Engineer: How does a binder grip a surface where acidic side chains sit among greasy ones? That is the problem posed by this mostly helical site on an HPt domain-containing protein from a Planctomycetota bacterium.

The target sequence is MTPLASGHPSEELRMNWSPETLAKPDTSTLEEIFDLKDEGDKEVLRELYQQLLEDGPLHVGELVHAMQKGELDEVDRISHRLKSSFGNLGFVAASALCNEIMRSARAGELDEAEEFVQHLEEAGEALVRGIATFLTTL

The starting 64-residue minibinder is SSTRAERAERRERLRRRLLSIIGDPGITKRQRKFAIALLNMLDLAEDSDASLSMIERAIDYLVS

This is the structural model for those sequences.
């Protein structure tokens, strides 16, 4: 059996771009940055989650707008920021999706980039709920 | 309330402060990742005093 040698997640992860998968935080990733037993760390994490909940939808909207206009430099810029923010806050699948948006935009692959952006857009409501739900556990 | 120019200067000061922390060889790997996370959130942050103040408090906590 040969693994997916390229590390090219679009083929392997297309079934994994479901809203449920994208909206699931990974606590092991969070624990690399935050001590989830420390009230000070948890307070900062709560504030960062609140900021993502408020700002994330605006940036996803900007990303969709840029994609509709074919502005691939803007798609790359916005997706890179979202990739970093999702990754740092434990949304590893959403971060990986943003990475595919960024990669396809840089490659000039307009149709592929549009497909990935559509997956992120379709998951918007689930992401908002997932962020809000996890925030209540902190 | 602050002007856009004042918030831009504050954002740049917070960015420089975070980069200084990130570059400090005396911090732990976790502290460095924490500072990087704050830098990324600062770049995403809404252009408002409230957002910048939240990031600043988190930086103060990190270095306390």
């Amino acid at each position: 059996m040969t693994p997916l040698a390229s590390g090219h997640p679009s083929e392997e992860l297309r079934m994994n771009w479901s809203p449920e998968t994208l909206a699931k935080p990974d606590t092991s990733t969070l624990e690399e940055i935050f001590d989830l037993k420390d009230e000070g760390d948890k307070e900062v994490l709560r504030e960062l989650y609140q900021q993502l909940l408020e700002d994330g939808p605006l940036h996803v909207g900007e990303l969709v707008h840029a994609m509709q206009k074919g502005e691939l430099d803007e798609v790359d810029r916005i997706s890179h920021r979202l990739k970093s923010s999702f990754g740092n806050l434990g949304f590893v699948a959403a971060s990986a999706l943003c990475n595919e948006i960024m990669r396809s935009a840089r490659a000039g692959e307009l149709d592929e980039a549009e497909e990935f952006v559509q997956h992120l857009e379709e998951a918007g409501e689930a992401l908002v709920r997932g962020i809000a739900t996890f925030l209540t556990t902190l | 309330s602050s002007t856009r120019a004042e918030r831009a200067e504050r954002r740049e000061r917070l960015r420089r402060r975070l980069l200084s922390i990130i570059g400090d060889p005396g911090i732990t790997k976790r502290q460095r990742k924490f500072a990087i996370a704050l830098l990324n959130m600062l770049d995403l942050a809404e252009d408002s005093d409230a957002s910048l103040s939240m990031i600043e408090r988190a930086i103060d906590y990190l270095v306390s």

Analyst: Every structure here, like every gain, loss or tie, is computed rather than measured.

Engineer: Binder Arg30, in helix 2, rests against target Ile33 and hydrogen-bonds to its backbone. Is the predicted effect of R30E on affinity positive, negative, or null?

Analyst: Strongly negative, so Arg30 stays. The variant has no reliable bound arrangement. Plausibly, the nearby target acids repel glutamate.

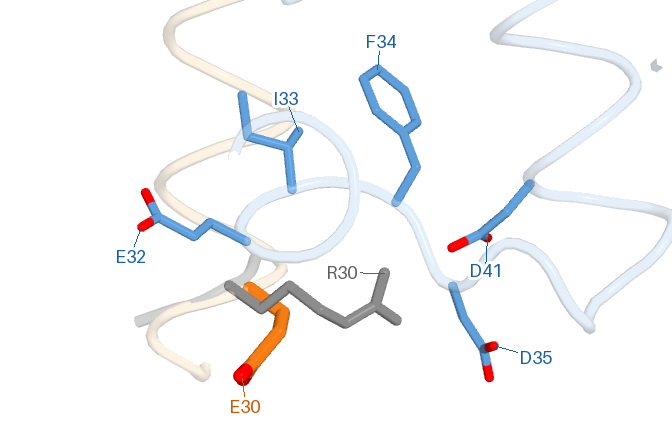
R30E overlaid on the earlier pose near target Glu32, Ile33 and Asp35, with the old side chain gray, the new one orange and target residues blue. Each close-up shows one of several predicted models, with close polar atoms joined by dashes; the description keeps to bonds found in a majority of the models.

Engineer: Binder Tyr61, in helix 3, touches target Gly40, Asp41 and Val44, hydrogen-bonding to Asp41's side chain and backbone. Predicted gain, loss or no change from Y61Q?

Analyst: Loss. Glutamine keeps those neighbors and bonds to target Asp38 and Asp41, but loses the backbone bond. A rigid ring may fit better, and tyrosine stays.

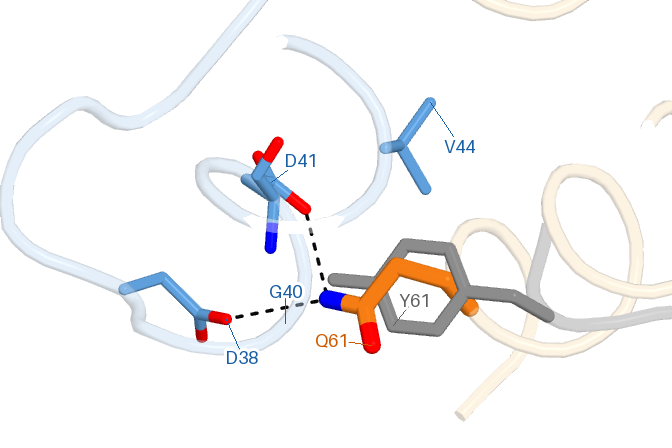
Y61Q beside target Asp38, Gly40, Asp41 and Val44.

Engineer: Binder Asp43, in helix 2, grazes target Arg81, while Tyr61 holds target Asp41. If D43W and Y61K were made together, would binding suffer?

Analyst: Yes, predicted binding would suffer badly, and both are dropped. With no dependable pose, contacts cannot explain it, and neither swap can be blamed alone.

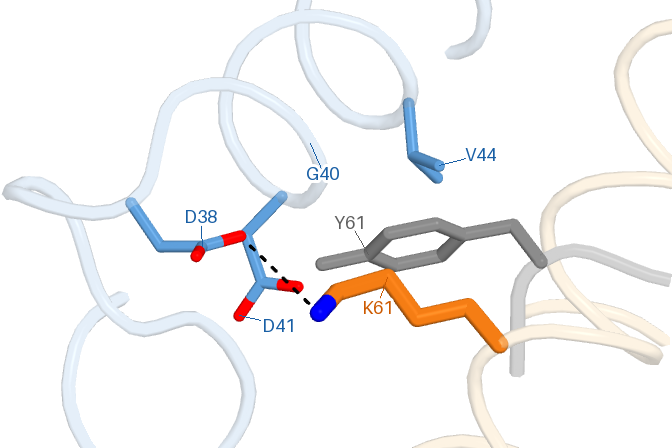
Y61K with target Asp38, Gly40, Asp41 and Val44.

Engineer: Binder Asn40, in helix 2, lies against target Ser84. Is modelled binding diminished in the N40D variant?

Analyst: No; it is enhanced, and N40D enters the working design. Aspartate keeps the Ser84 contact and adds a hydrogen bond to target Asn88, probably because it offers a stronger acceptor in nearly the same shape.

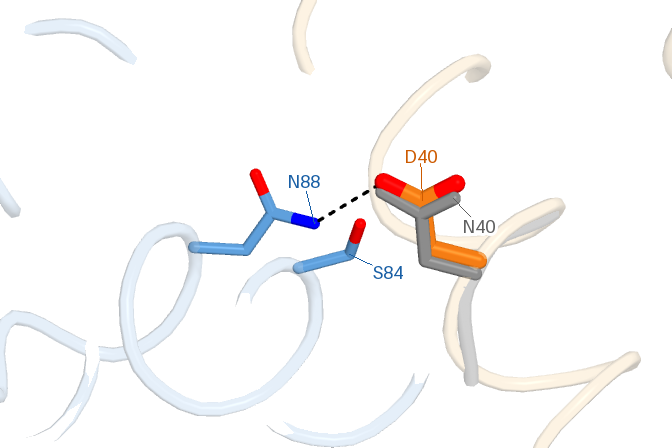
N40D beside target Ser84 and Asn88.

Engineer: Binder Met54, in helix 3, touches target Glu47, Leu48 and Gln51. Tell me whether M54H affects predicted binding.

Analyst: It doesn't appear to, so methionine stays. Histidine leaves target Leu48, touches Gln50 and Gln51, and hydrogen-bonds to Glu47 and Glu54. Polar gains may offset lost hydrophobic contact, though contacts elsewhere also change.

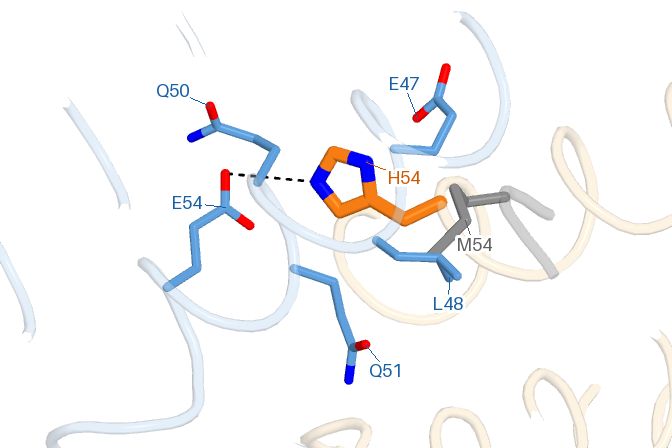
M54H among target Glu47, Leu48, Gln50, Gln51 and Glu54.

Engineer: Binder Asp40 now meets target Ser84 and Asn88. Is the computed effect of D40E positive, negative, or null?

Analyst: Negative by a wide margin, so Asp40 remains. Glutamate still bonds to Asn88 but leaves Ser84, and binder Leu38 and Ala58 lose target Leu48 and Val44, respectively. With charge unchanged, the extra length likely disturbs the fit.

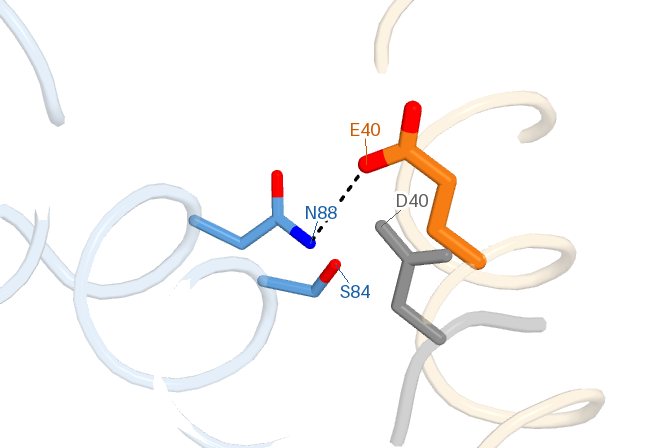
D40E beside target Ser84 and Asn88.

Engineer: Binder Glu46, in a loop, sits near the like charge of target Asp55. Binder Tyr61 currently bonds to target Asp38 and Asp41 and touches Gly40 and Val44. Gain, loss or no change from E46R with Y61H?

Analyst: A predicted gain, and both join the working design. Arg46 forms a salt bridge with target Asp55, while His61 keeps target Gly40 and both Asp41 bonds. Relieving repulsion is a plausible reason, but this variant cannot separate the swaps.

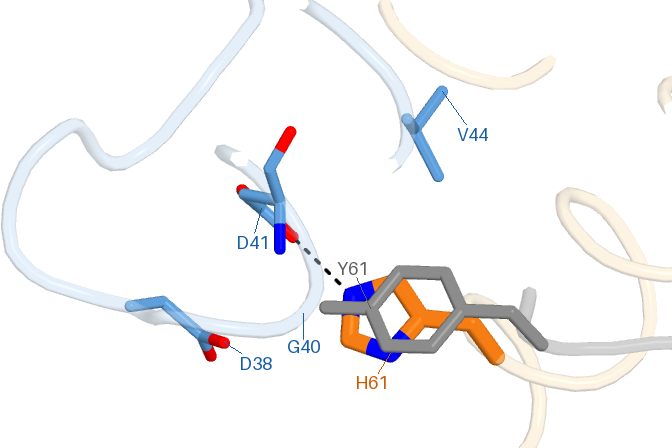
Y61H with target Asp38, Gly40, Asp41 and Val44.

Engineer: Binder Arg30 now bonds to the backbone of target Glu31 and touches Ile33 and Asp35. If R30A were made, would binding suffer?

Analyst: Yes, it is expected to suffer, so arginine stays. Alanine only brushes target Glu32 and Ile33, apparently too short to replace those contacts.

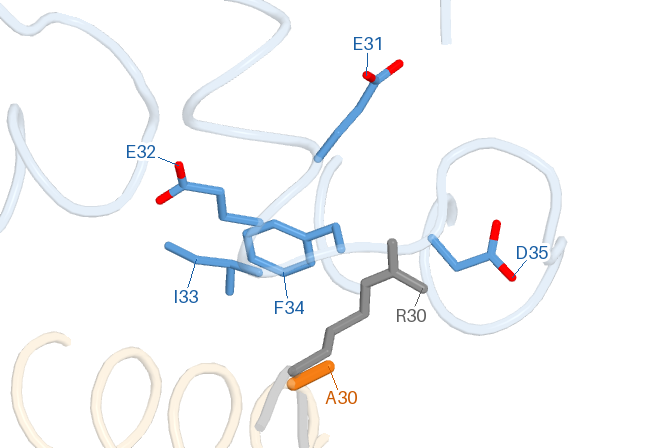
R30A near target Glu31, Glu32, Ile33 and Asp35.

Engineer: Binder His61 touches target Gly40 and bonds to Asp41. Is predicted binding diminished in the H61N variant?

Analyst: Yes, greatly diminished, and histidine is kept. Asparagine touches target Gly40 and Val44 and bonds to Asp41's side chain, but misses its backbone, as glutamine does. That suggests the rings are better at placing a donor there.

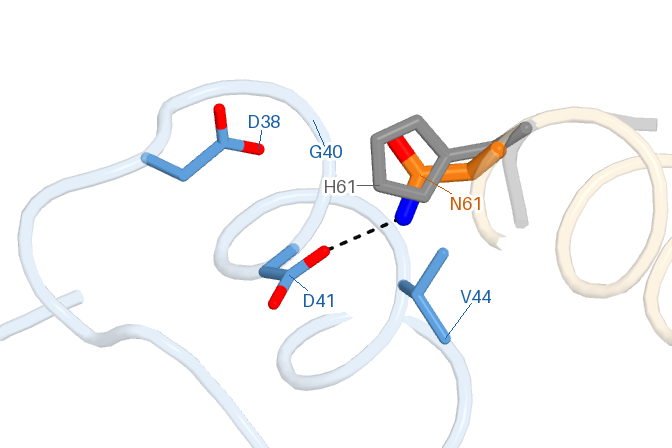
H61N beside target Gly40, Asp41 and Val44.

Engineer: Take binder Arg30 again, against target Glu31, Ile33 and Asp35. Tell me whether R30H affects binding.

Analyst: It seems to: predicted binding weakens sharply, so the swap is dropped. Histidine touches target Ile33, Phe34 and Asp35 and bonds to Asp41 and the Ile33 backbone. Those contacts don't explain the loss; arginine's positive charge may be what is missing.

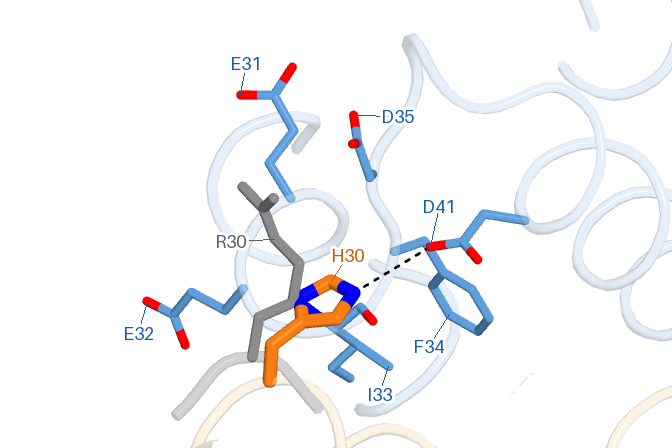
R30H among target Glu31, Ile33, Phe34, Asp35 and Asp41.

Engineer: In helix 2, binder Phe34 nestles against target Ile33, Phe34, Asp41 and Val44, and binder Leu44 touches target Arg81. Gain, loss or no change from F34N with L44Q?

Analyst: A large computed loss, and neither is kept. Asn34 bonds to the target's Ile33 backbone and touches its Phe34, but loses its Asp41 and Val44. Gln44 stays on target Arg81, adding a backbone hydrogen bond. Lost hydrophobic surface is a likely cost, though either swap could be responsible.

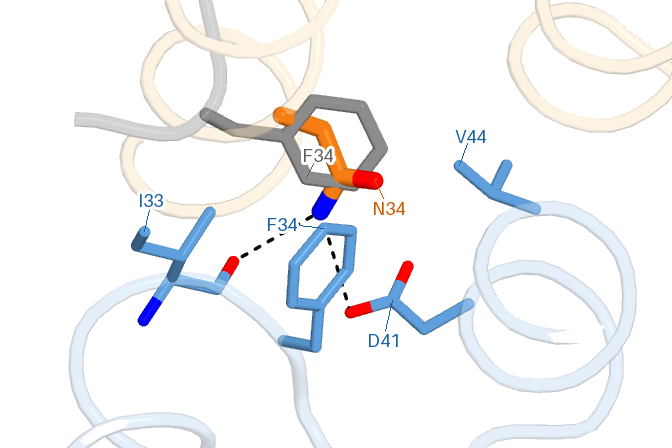
F34N facing target Ile33, Phe34, Asp41 and Val44.

Engineer: Binder Arg46 has its salt bridge to target Asp55. If R46Q were made, would binding suffer?

Analyst: No, it is predicted to hold about steady, and Arg46 stays. Glutamine touches Asp55 and hydrogen-bonds to it, so a neutral polar partner seems sufficient.

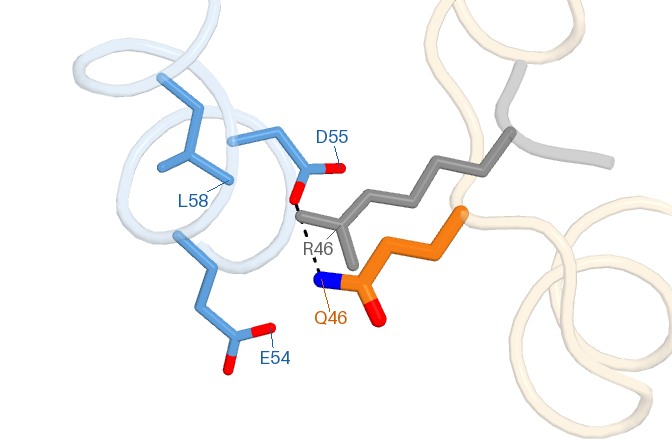
R46Q near target Glu54, Asp55 and Leu58.

Engineer: Binder Met41, in helix 2, touches target Leu48 and Ser85, while binder Arg30 meets target Glu31, Ile33 and Asp35. Is the predicted effect of R30Y with M41F positive, negative, or null?

Analyst: Negative, so both are dropped. Tyr30 touches target Ile33 and Phe34 and bonds to Asp41, and Phe41 adds target Asn88 and Leu89. Losing arginine could account for it, given the other swaps there, but M41F is never seen alone.

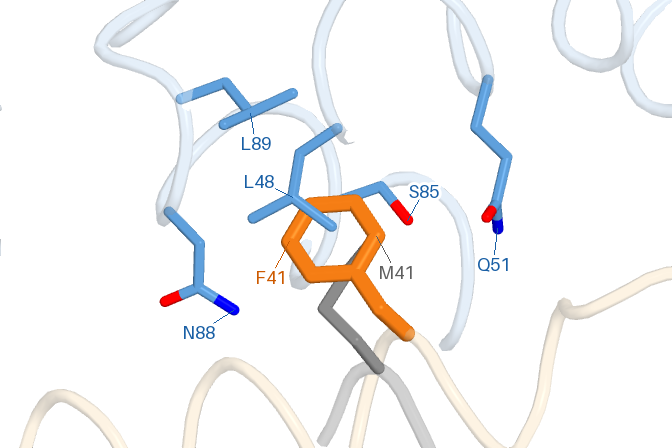
M41F among target Leu48, Ser85, Asn88 and Leu89.

Engineer: Binder Ala58, in helix 3, sits against target Val44. Gain, loss or no change from A58K?

Analyst: A heavy predicted loss, and alanine stays. Lysine forms a salt bridge with target Asp41 and bonds to the Ile33 backbone, but the binder shifts and its Arg30 loses its contacts. The long side chain probably cannot fit the original arrangement.

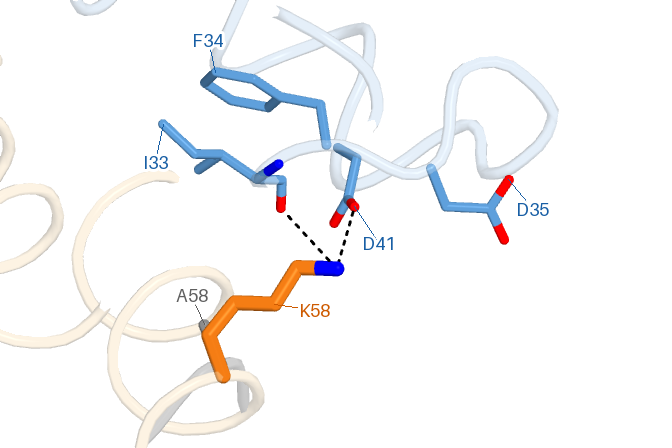
A58K, with the old binder overlaid on the new pose, near target Ile33 and Asp41.

Engineer: Binder Leu44 touches only target Arg81. Is modelled binding diminished in the L44F variant?

Analyst: No; it is greatly enhanced, and L44F joins the working design. Phenylalanine reaches target Leu52, Asp55, Gly56, His59, Arg81, Leu82 and Ser85, with a backbone hydrogen bond to His59. The ring appears to fill a pocket between target helices that leucine leaves open.

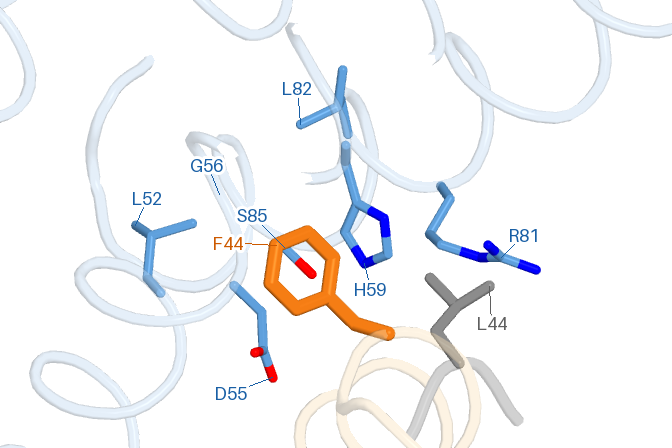
L44F among target Leu52, Asp55, Gly56, His59, Arg81, Leu82 and Ser85.

Engineer: Binder Ala37, in helix 2, rests on target Asn88. Tell me whether A37Y affects binding.

Analyst: It seems to: predicted binding weakens greatly, so alanine stays. Tyrosine adds target Phe34 and Leu48, but binder Lys33, Leu38 and Asp40 lose their packing against target Ile33, Leu48 and Ser84, respectively. Its bulk likely displaces its neighbors.

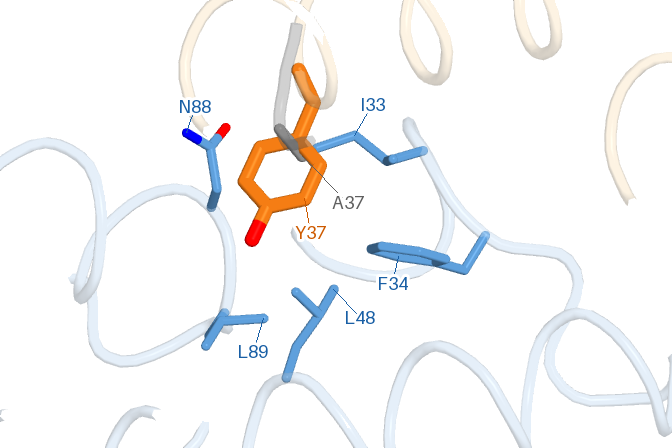
A37Y near target Ile33, Phe34, Leu48 and Asn88.

Engineer: Which design comes out best overall?

Analyst: The one carrying N40D, L44F, E46R and Y61H. It is predicted to bind far better than the start, with a confidently modelled interface.

Its sequence is SSTRAERAERRERLRRRLLSIIGDPGITKRQRKFAIALLDMLDFARDSDASLSMIERAIDHLVS

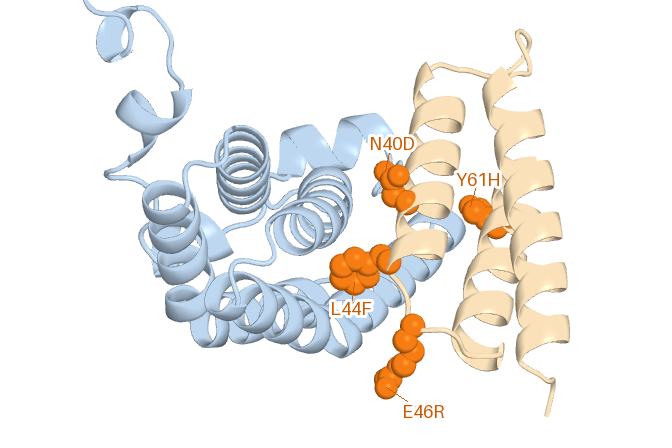
The final complex, with the target pale blue, the binder pale orange and the side chains changed from the start as orange spheres.

Engineer: What does this target want from a binder?

Analyst: The predictions favor a hydrophobic center, with binder Phe44 in the pocket by target Leu52 and Leu82, and binder Phe34, Leu38, Met41 and Met54 covering target Phe34, Val44 and Leu48. Around it, they favor arginine at binder position 30 beside the target's acidic stretch, a short aspartate at 40 for target Asn88, arginine or glutamine at 46 for target Asp55, and a hydrogen-bonding ring at 61 for target Asp41.

They disfavor replacing binder Arg30, lengthening Asp40, putting amides at 61, or putting bulky side chains in place of Ala37 and Ala58. Added size seems to pay where the target has room and the neighboring contacts largely survive.